# Editing a minibinder for a Macrococcus helix-turn-helix protein

The target is a helix-turn-helix domain-containing protein from Macrococcus, possibly just one domain of it: MVDVEELKRVMVNKGVTNERLSEELNIDPSTLYRRLKNKGSKFNIEEAQKIKEVLNLSDRAAIKIFFKK

The starting design is a 92-residue minibinder: MSEEEIAEKLYDMSLSSLWNFMPKMKELAKERKLEEVRRQFQNVIRNIVEGFIKLYKKNPELGKEYGEEIGEDILSFKEFAVKYVKEELEKQ

Co-folded model of the target and the binder:
């Protein structure tokens, strides 16, 4: 399960908008919006790795966000 | 370095090993090498567990605290891994 609240918090702190993130992921902004609204259950490995890169997340932060207990 | 700092580094290294296993798992799953995915994942887990067993023997309180946390992280990662492999097989 993805920690969408923490992901959104980091996006705000780093000034990364949904529009920019959707461009980096090569998906429509509406698709990104739905994934964030649905607790991020549809992010694949490539997308998780790209989000980690765009947000400059540590390995620890990425695990905690994308593999929430 | 304090024992707590050592435990934190062990924990961070363990999470990095899980994260770094993802691209290996992807590559092996695309090649339908499912037994190799299982074997390599088991190796990653074994190395993590061995580290926390040593921590527990040296400092049971820290070993319990970090061992419980890493155990939950491993389970969450395993759930993702099973789902991902299943989806990759369905694409082929």
């Amino acid at each position: 399960m993805v920690d969408v609240e923490e992901l959104k918090r980091v996006m705000v702190n780093k000034g990364v908008t949904n529009e920019r993130l959707s461009e980096e992921l090569n998906i429509d902004p509406s698709t990104l919006y739905r994934r964030l609204k649905n607790k991020g259950s549809k992010f694949n490995i490539e997308e998780a790795q790209k989000i980690k890169e765009v947000l400059n997340l540590s390995d620890r932060a990425a695990i905690k966000i994308f593999f929430k207990k | 370095m304090s024992e707590e700092e050592i435990a934190e580094k062990l924990y961070d290294m363990s999470l990095s090993s899980l994260w770094n296993f993802m691209p290996k798992m992807k590559e092996l799953a695309k090649e339908r090498k499912l037994e190799e995915v299982r074997r390599q994942f088991q190796n990653v887990i074994r190395n993590i567990v061995e580290g926390f067993i040593k921590l527990y023997k040296k400092n049971p309180e820290l070993g319990k605290e970090y061992g419980e946390e890493i155990g939950e992280d491993i389970l969450s990662f395993k759930e993702f891994a099973v789902k991902y492999v299943k989806e990759e097989l369905e694409k082929q």

The site on the target includes a helical stretch with Ile45, Glu46, Ala48, Gln49 and Lys52, another with Asp59, Arg60, Ala62, Ile63 and Lys64, and a loop carrying Phe67, Lys68 and Lys69. The binder meets this mix of hydrophobic and charged residues with its helices 1 and 3.

All structures and outcomes here come from computational predictions assessed at the interface, not from measurements. Each round edits the running best, initially the starting design, and is compared with it.

## Round 1: Leu75→Glu

Leu75, on the binder's helix 3, has no steady contact with the target. Would Leu75→Glu change how strongly the binder is predicted to bind?

Result: No, predicted binding is essentially the same. Glu75 makes no steady contact either, which probably explains why trading a hydrophobic side chain for a charged one matters so little. The starting design remains the running best.

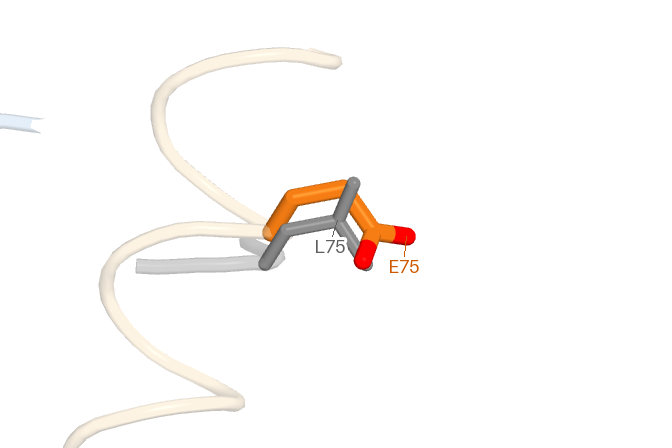
Leu75→Glu, with the old side chain in gray and the new one in orange; target residues, blue in these close-ups, are too distant to be drawn here. Throughout, dashed lines are the polar contacts of just the one model drawn; a bond that most other predictions lack is treated as absent in the text.

## Round 2: Asp12→Gly

On helix 1, the binder's Asp12 forms a salt bridge with target Arg60. Does the Asp12→Gly variant hold onto the target as well as before in the model?

Result: No, it is predicted to hold on less well, and the edit is dropped. The variant has no reliable pose, so its contacts are uncertain. Glycine cannot form a salt bridge and also tends to loosen helices, so either effect could be responsible.

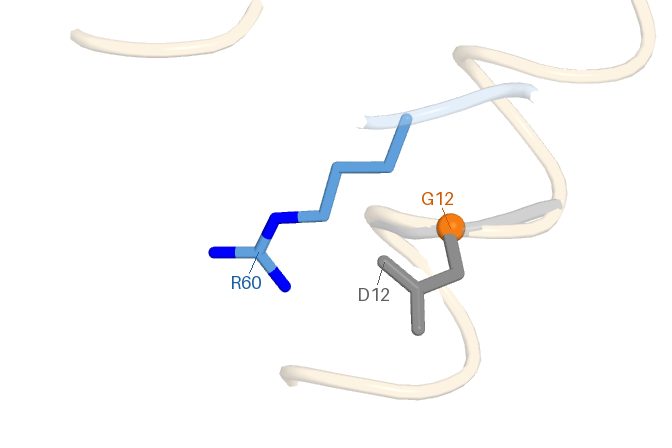
Asp12→Gly near target Arg60, with the variant laid onto the earlier design's pose.

## Round 3: Glu72→Tyr

Glu72, on binder helix 3, lies against target Lys69 and forms a salt bridge with it. If the budget covers only variants predicted to improve binding, does Glu72→Tyr qualify?

Result: It doesn't; predicted binding is flat, and Glu72 stays. Tyrosine has no negative charge to offer the lysine, so this salt bridge may be dispensable. That reading is tentative, because the variant cannot be placed on the target with confidence.

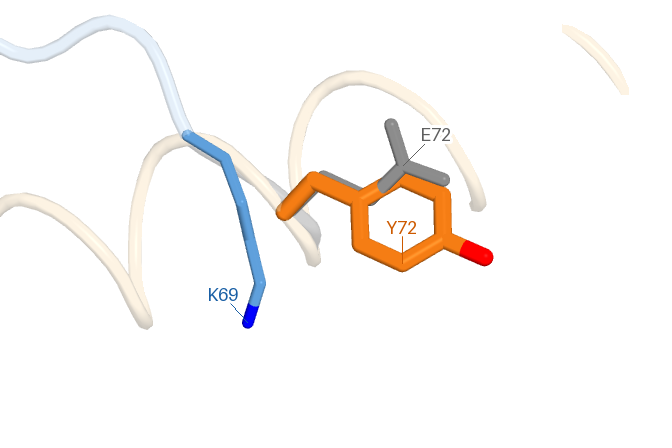
Glu72→Tyr beside target Lys69.

## Round 4: Asp12→Ser

The binder's Asp12 is still paired with target Arg60 in the running best. Is Asp12→Ser, which puts a small polar side chain there, tolerated without loss of predicted affinity?

Result: No, predicted affinity falls, and the pose is again uncertain. Serine can form hydrogen bonds but, like glycine, is uncharged. The simplest inference from both variants is that position 12 needs its negative charge opposite the arginine. Asp12 is retained.

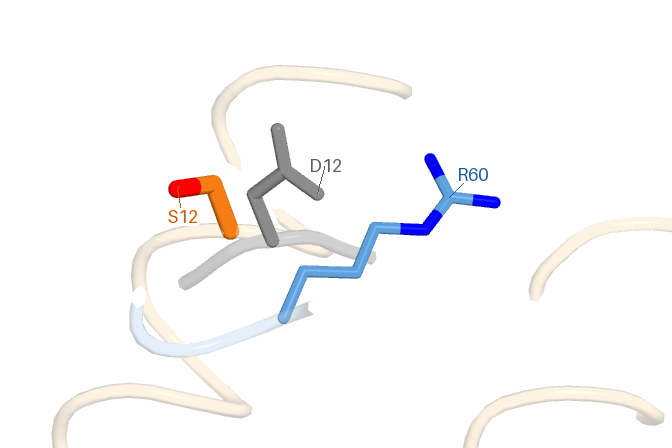
Asp12→Ser beside target Arg60.

## Round 5: Leu15→Met

Leu15, on binder helix 1, rests against target Arg60 and Ile63. Would Leu15→Met leave the binder binding any differently in the prediction?

Result: Yes, it is predicted to bind more strongly, and this variant becomes the running best. Met15 touches the same target residues, while the binder's Phe77 gains a contact with target Ile63. Methionine is hydrophobic like leucine, but unbranched and more flexible, which may let the neighboring side chains settle more closely around Ile63.

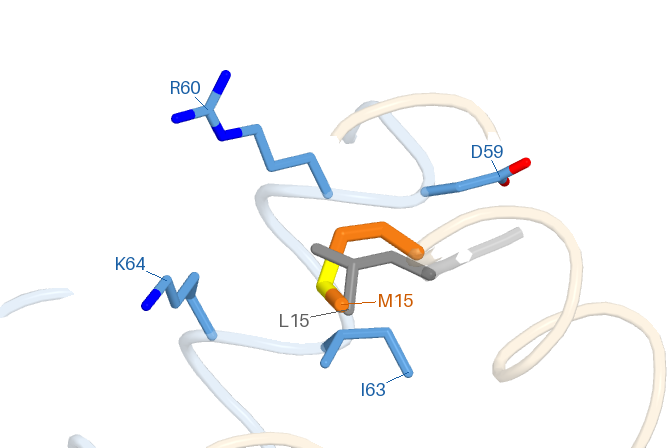
Leu15→Met among target Asp59, Arg60, Ile63 and Lys64.

## Round 6: Met22→Phe

Farther along helix 1, the binder's Met22 nestles against target Ile45 and Phe67. Is the Met22→Phe variant expected to keep its grip on the target?

Result: No, its predicted grip is far weaker, so Met22 stays. With no trustworthy pose, the cause can only be inferred. Both side chains are hydrophobic, which points to shape: a broad, rigid ring may not fit a space that methionine can bend into.

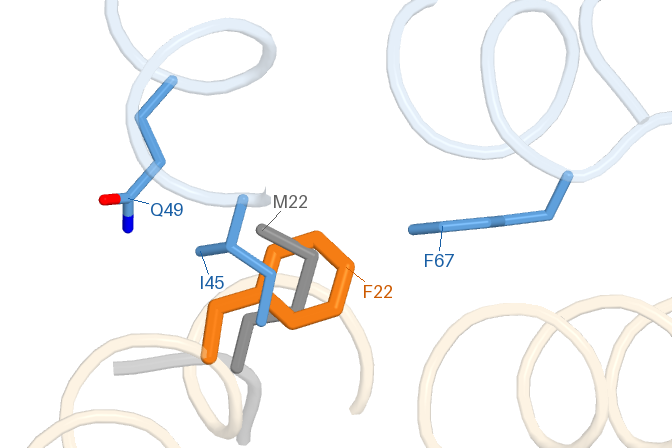
Met22→Phe with target Ile45, Gln49 and Phe67.

## Round 7: Lys26→His

Lys26, on binder helix 1, touches target Ile45 and Glu46 and forms a salt bridge with the glutamate. Does Lys26→His make the cut if only predicted improvements count?

Result: It doesn't; computed binding is about level, and Lys26 is kept. His26 still touches Ile45 and makes a hydrogen bond to Glu46 in place of the salt bridge. A polar partner for that glutamate appears to be enough, even without a full positive charge.

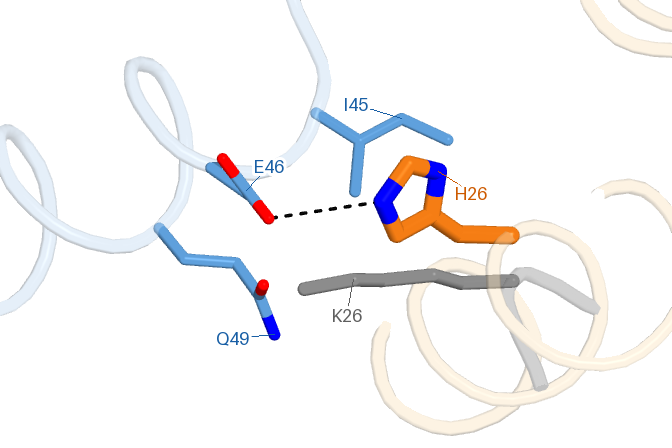
Lys26→His near target Ile45, Glu46 and Gln49.

## Round 8: Phe80→Met

From helix 3, the binder's Phe80 presses against target Ile45 and Phe67. Can the design take Phe80→Met without losing predicted affinity?

Result: No, predicted affinity is lost, and the edit is set aside. Met80 keeps the contact with Phe67 but not with Ile45. The wide aromatic ring probably spans this hydrophobic patch better than a slender chain can. Position 22 faces the same target residues yet prefers methionine, so each position seems to need its own shape.

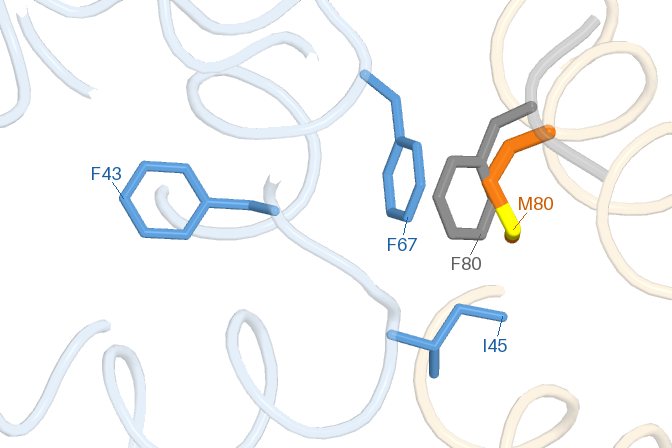
Phe80→Met with target Phe43, Ile45 and Phe67.

## Round 9: Glu8→His

Glu8 sits a helical turn from Asp12 on the binder and also forms a salt bridge with target Arg60. Would Glu8→His make any difference to predicted binding?

Result: Yes, predicted binding is much weaker, and Glu8 stays. The variant's placement is too uncertain to read contacts from. Histidine cannot supply a negative charge, so together with the Asp12 edits this suggests that Arg60 is best met by both acidic side chains.

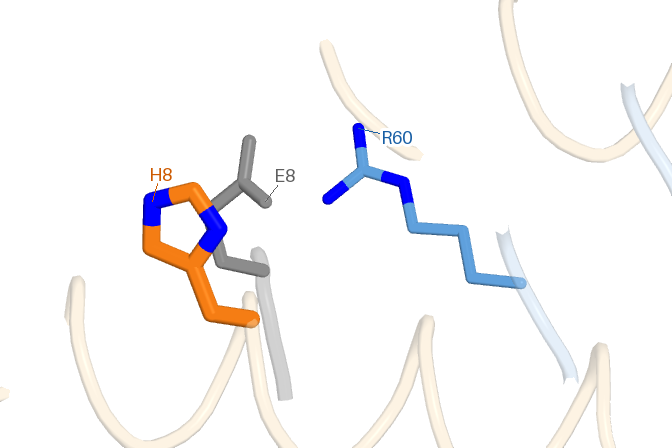
Glu8→His beside target Arg60.

## Round 10: Leu18→Ile

Leu18, on binder helix 1, only grazes target Ile63. Does the modelled Leu18→Ile variant hold the target as well as the running best?

Result: No, it is predicted to hold on less well and is not carried forward. Ile18 does make firmer contact with Ile63, but the binder's Phe77 loses its contact with that same residue. Isoleucine branches closer to the backbone than leucine, and may disturb the surrounding packing. A contact gained at the edited position can come with a loss next door.

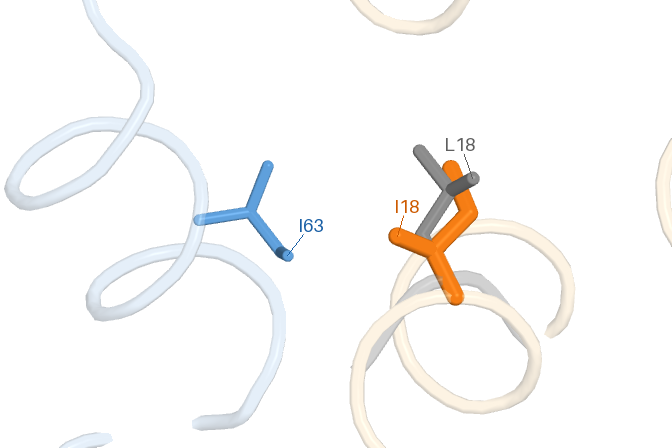
Leu18→Ile beside target Ile63.

## Round 11: Pro23→Leu

Pro23 lies within binder helix 1 and just brushes target Gln49. On a budget reserved for predicted gains in binding, does Pro23→Leu earn a place?

Result: It does; predicted binding goes up, and the edit joins Met15 in the running best. Leu23 sits against Gln49, and the binder's Lys26 gains a hydrogen bond to that glutamine, although binder Trp19 loses its contact with target Phe66. Leucine reaches farther than proline and restores a backbone hydrogen-bond donor to the helix. Either could account for the gain.

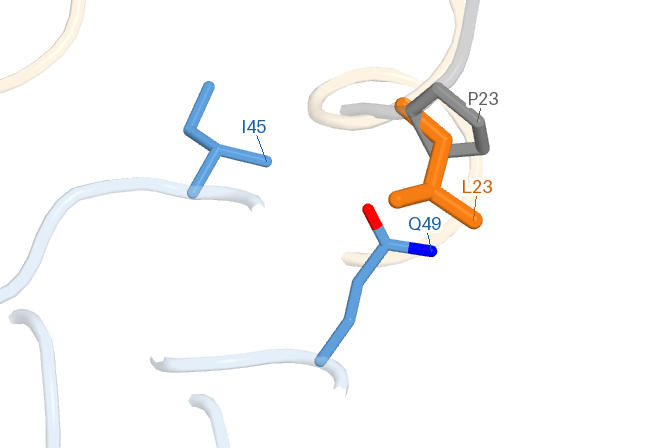
Pro23→Leu near target Ile45 and Gln49.

## Round 12: Trp19→Ile

Trp19, on binder helix 1, touches target Ala48, Gln49, Lys52, Asp59, Ala62, Ile63 and Phe67. Is Trp19→Ile tolerated with predicted affinity intact?

Result: No, predicted affinity drops sharply, and no dependable pose emerges. Tryptophan's large, flat ring system reaches both helical stretches of the site as well as the loop. Isoleucine is hydrophobic too, but probably far too small to fill that space. Trp19 stays.

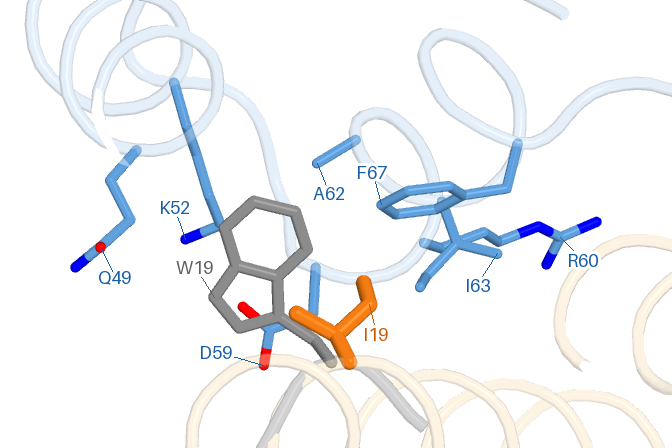
Trp19→Ile, laid onto the earlier design's pose, among target Gln49, Lys52, Asp59, Arg60, Ala62, Ile63 and Phe67.

## Round 13: Glu3→Asp

Glu3, near the start of binder helix 1, makes no lasting contact with the target. Would Glu3→Asp shift predicted binding either way?

Result: No, the prediction is essentially unchanged, as is the running best. Asp3 also stays clear of the target. Shortening a side chain outside the interface while keeping its charge presumably alters little that the target encounters.

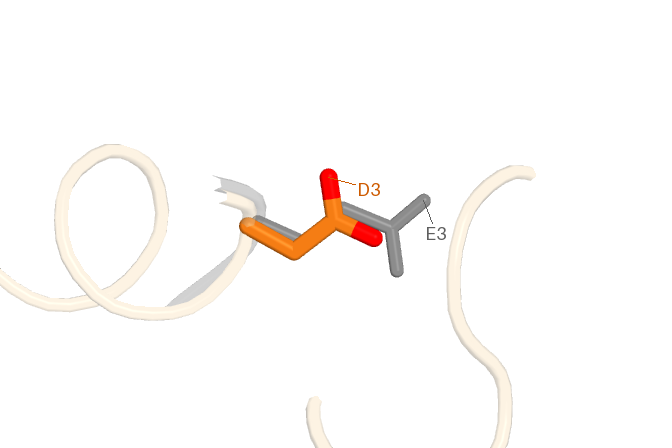
Glu3→Asp, with no target residue close enough to be drawn.

## Round 14: Leu75→Glu

The binder's Leu75 still has no steady target contact, but the running best now carries Met15 and Leu23. In this setting, is the Leu75→Glu variant predicted to hold on as well as before?

Result: Yes, about as well, so Leu75 remains. Glu75 again finds no steady partner. Elsewhere, binder Leu18 loses a contact with target Ile63, with no evident cost in predicted binding.

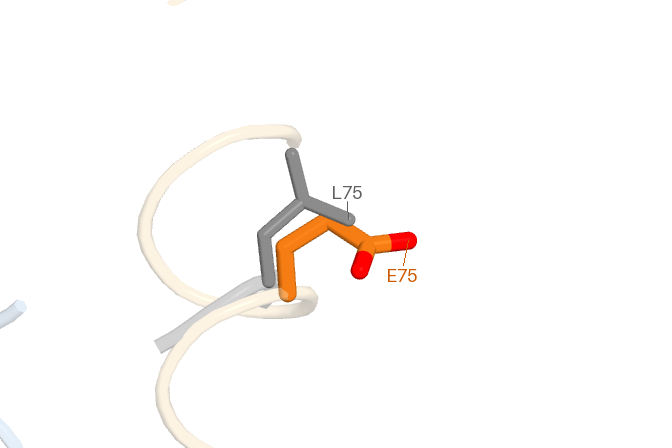
Leu75→Glu, with no target residue near enough to appear.

## Round 15: Ser76→Gly

In the running best, Ser76 on binder helix 3 touches target Lys69 and forms a hydrogen bond with its backbone. If only stronger predicted binding justifies the expense, does Ser76→Gly qualify?

Result: It qualifies; predicted binding rises, and Gly76 joins Met15 and Leu23 in the running best. Glycine gives up the side-chain hydrogen bond and only skims target Phe67, Lys68 and Lys69, so its own contacts don't explain the gain. One possibility is that removing the side chain lets the target's loop settle more comfortably against helix 3.

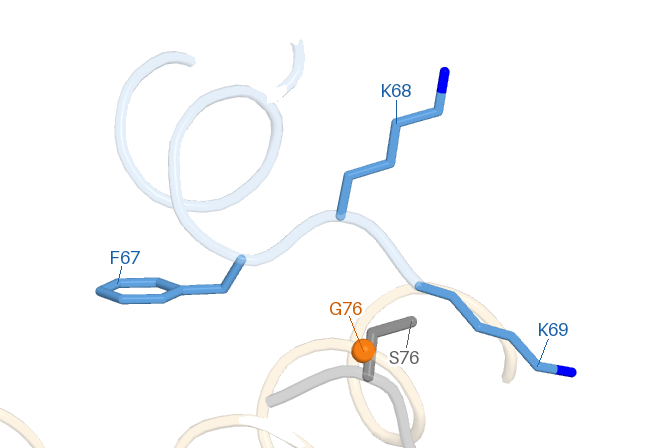
Ser76→Gly beside target Phe67, Lys68 and Lys69.

## Round 16: Glu69→Arg

The binder's Glu69, on helix 3, forms a salt bridge with target Lys64. Is Glu69→Arg tolerated at no cost to predicted affinity?

Result: No, predicted affinity declines, and Glu69 is kept. The salt bridge disappears, and the new arginine lies close to target Arg60. Reversing the charge likely replaces an attraction with a repulsion on this positively charged part of the target.

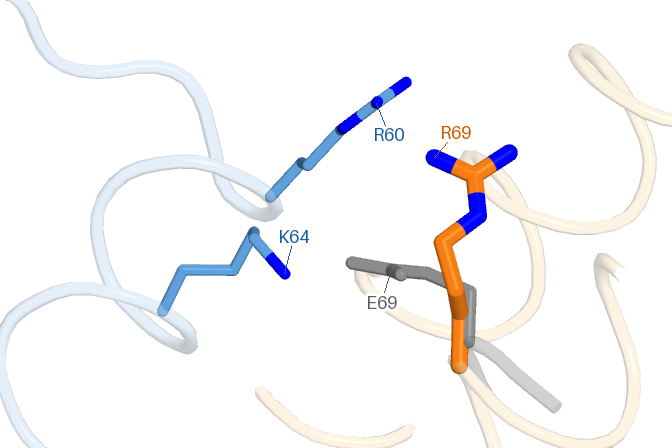
Glu69→Arg near target Arg60 and Lys64.

## Round 17: Ala29→Val

Ala29, on binder helix 1, has no consistent contact with the target. Would Ala29→Val leave predicted binding any different?

Result: No, it is predicted to bind much as before, and Ala29 stays. Val29 does not engage the target either, so its extra hydrophobic bulk seems to add nothing to the interface.

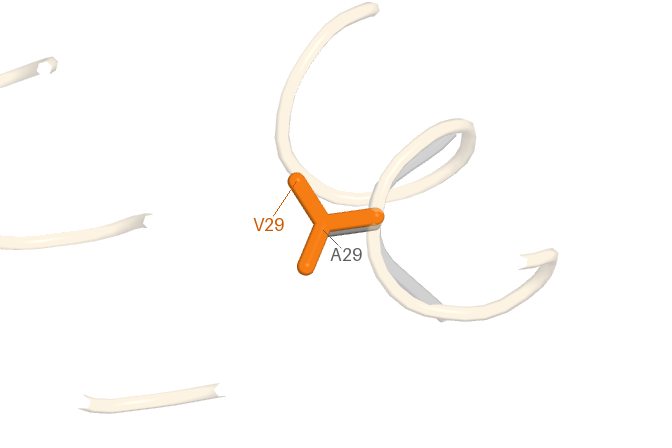
Ala29→Val, with no target residue close enough to be shown.

## Round 18: Glu50→Lys

Glu50 is on the binder's helix 2 and makes no steady target contact. Does the Glu50→Lys variant keep its predicted hold on the target?

Result: Yes, it is predicted to hold about as well, and the running best is unchanged. Lys50 has no steady contact either. Unlike the charge reversal at binder position 69, this one probably lies too far from the target's charges to matter.

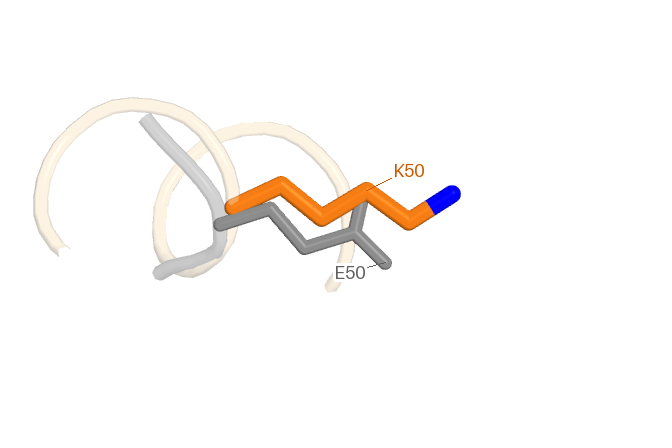
Glu50→Lys, with no target residue near enough to be drawn.

## The best design

The overall best carries Leu15→Met/Pro23→Leu/Ser76→Gly: MSEEEIAEKLYDMSMSSLWNFMLKMKELAKERKLEEVRRQFQNVIRNIVEGFIKLYKKNPELGKEYGEEIGEDILGFKEFAVKYVKEELEKQ

It is predicted to bind far better than the starting design, and its interface is modelled with confidence. Met15 also touches target Lys64 here. Around Gly76, binder Phe77 forms a backbone-to-backbone hydrogen bond with target Phe67, and binder Leu75 now touches target Lys69, which fits the idea of a better-seated loop.

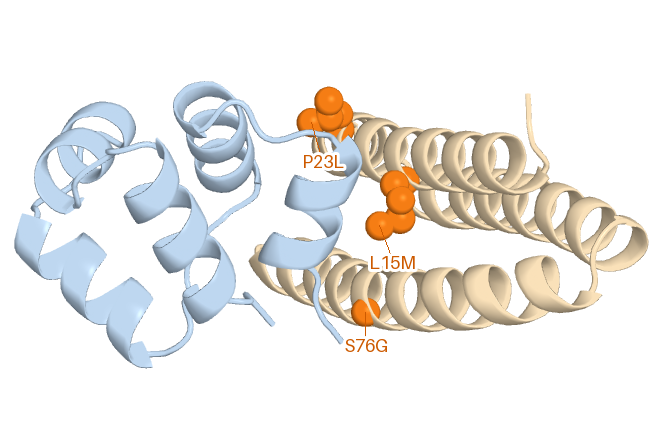
The final complex, with the target in pale blue, the binder in pale orange and the side chains that differ from the start as orange spheres.

## What this target wants from a binder

The predictions favor a closely fitted hydrophobic center. That means a large tryptophan at binder position 19, flexible methionines at 15 and 22, leucine at 18 and phenylalanine at 80, together covering target Ile45, Ile63 and Phe67. Binder Phe77 and Tyr84 contribute contacts to this patch too, though neither is edited here.

Beside that center, they favor negative charge: binder Glu8 and Asp12 for target Arg60, and binder Glu69 for target Lys64, which binder Asp73 also pairs with. At the edges, they prefer leucine to proline at binder position 23, facing target Gln49, and glycine to serine at 76, facing the loop. Lysine or histidine serves at position 26, opposite target Glu46.

The predictions argue against removing or reversing the acidic side chains at binder positions 8, 12 and 69, shrinking those at 19 or 80, placing a rigid ring at 22, or using isoleucine at 18. The edits away from the interface, at positions 3, 29 and 50, bring no predicted gain.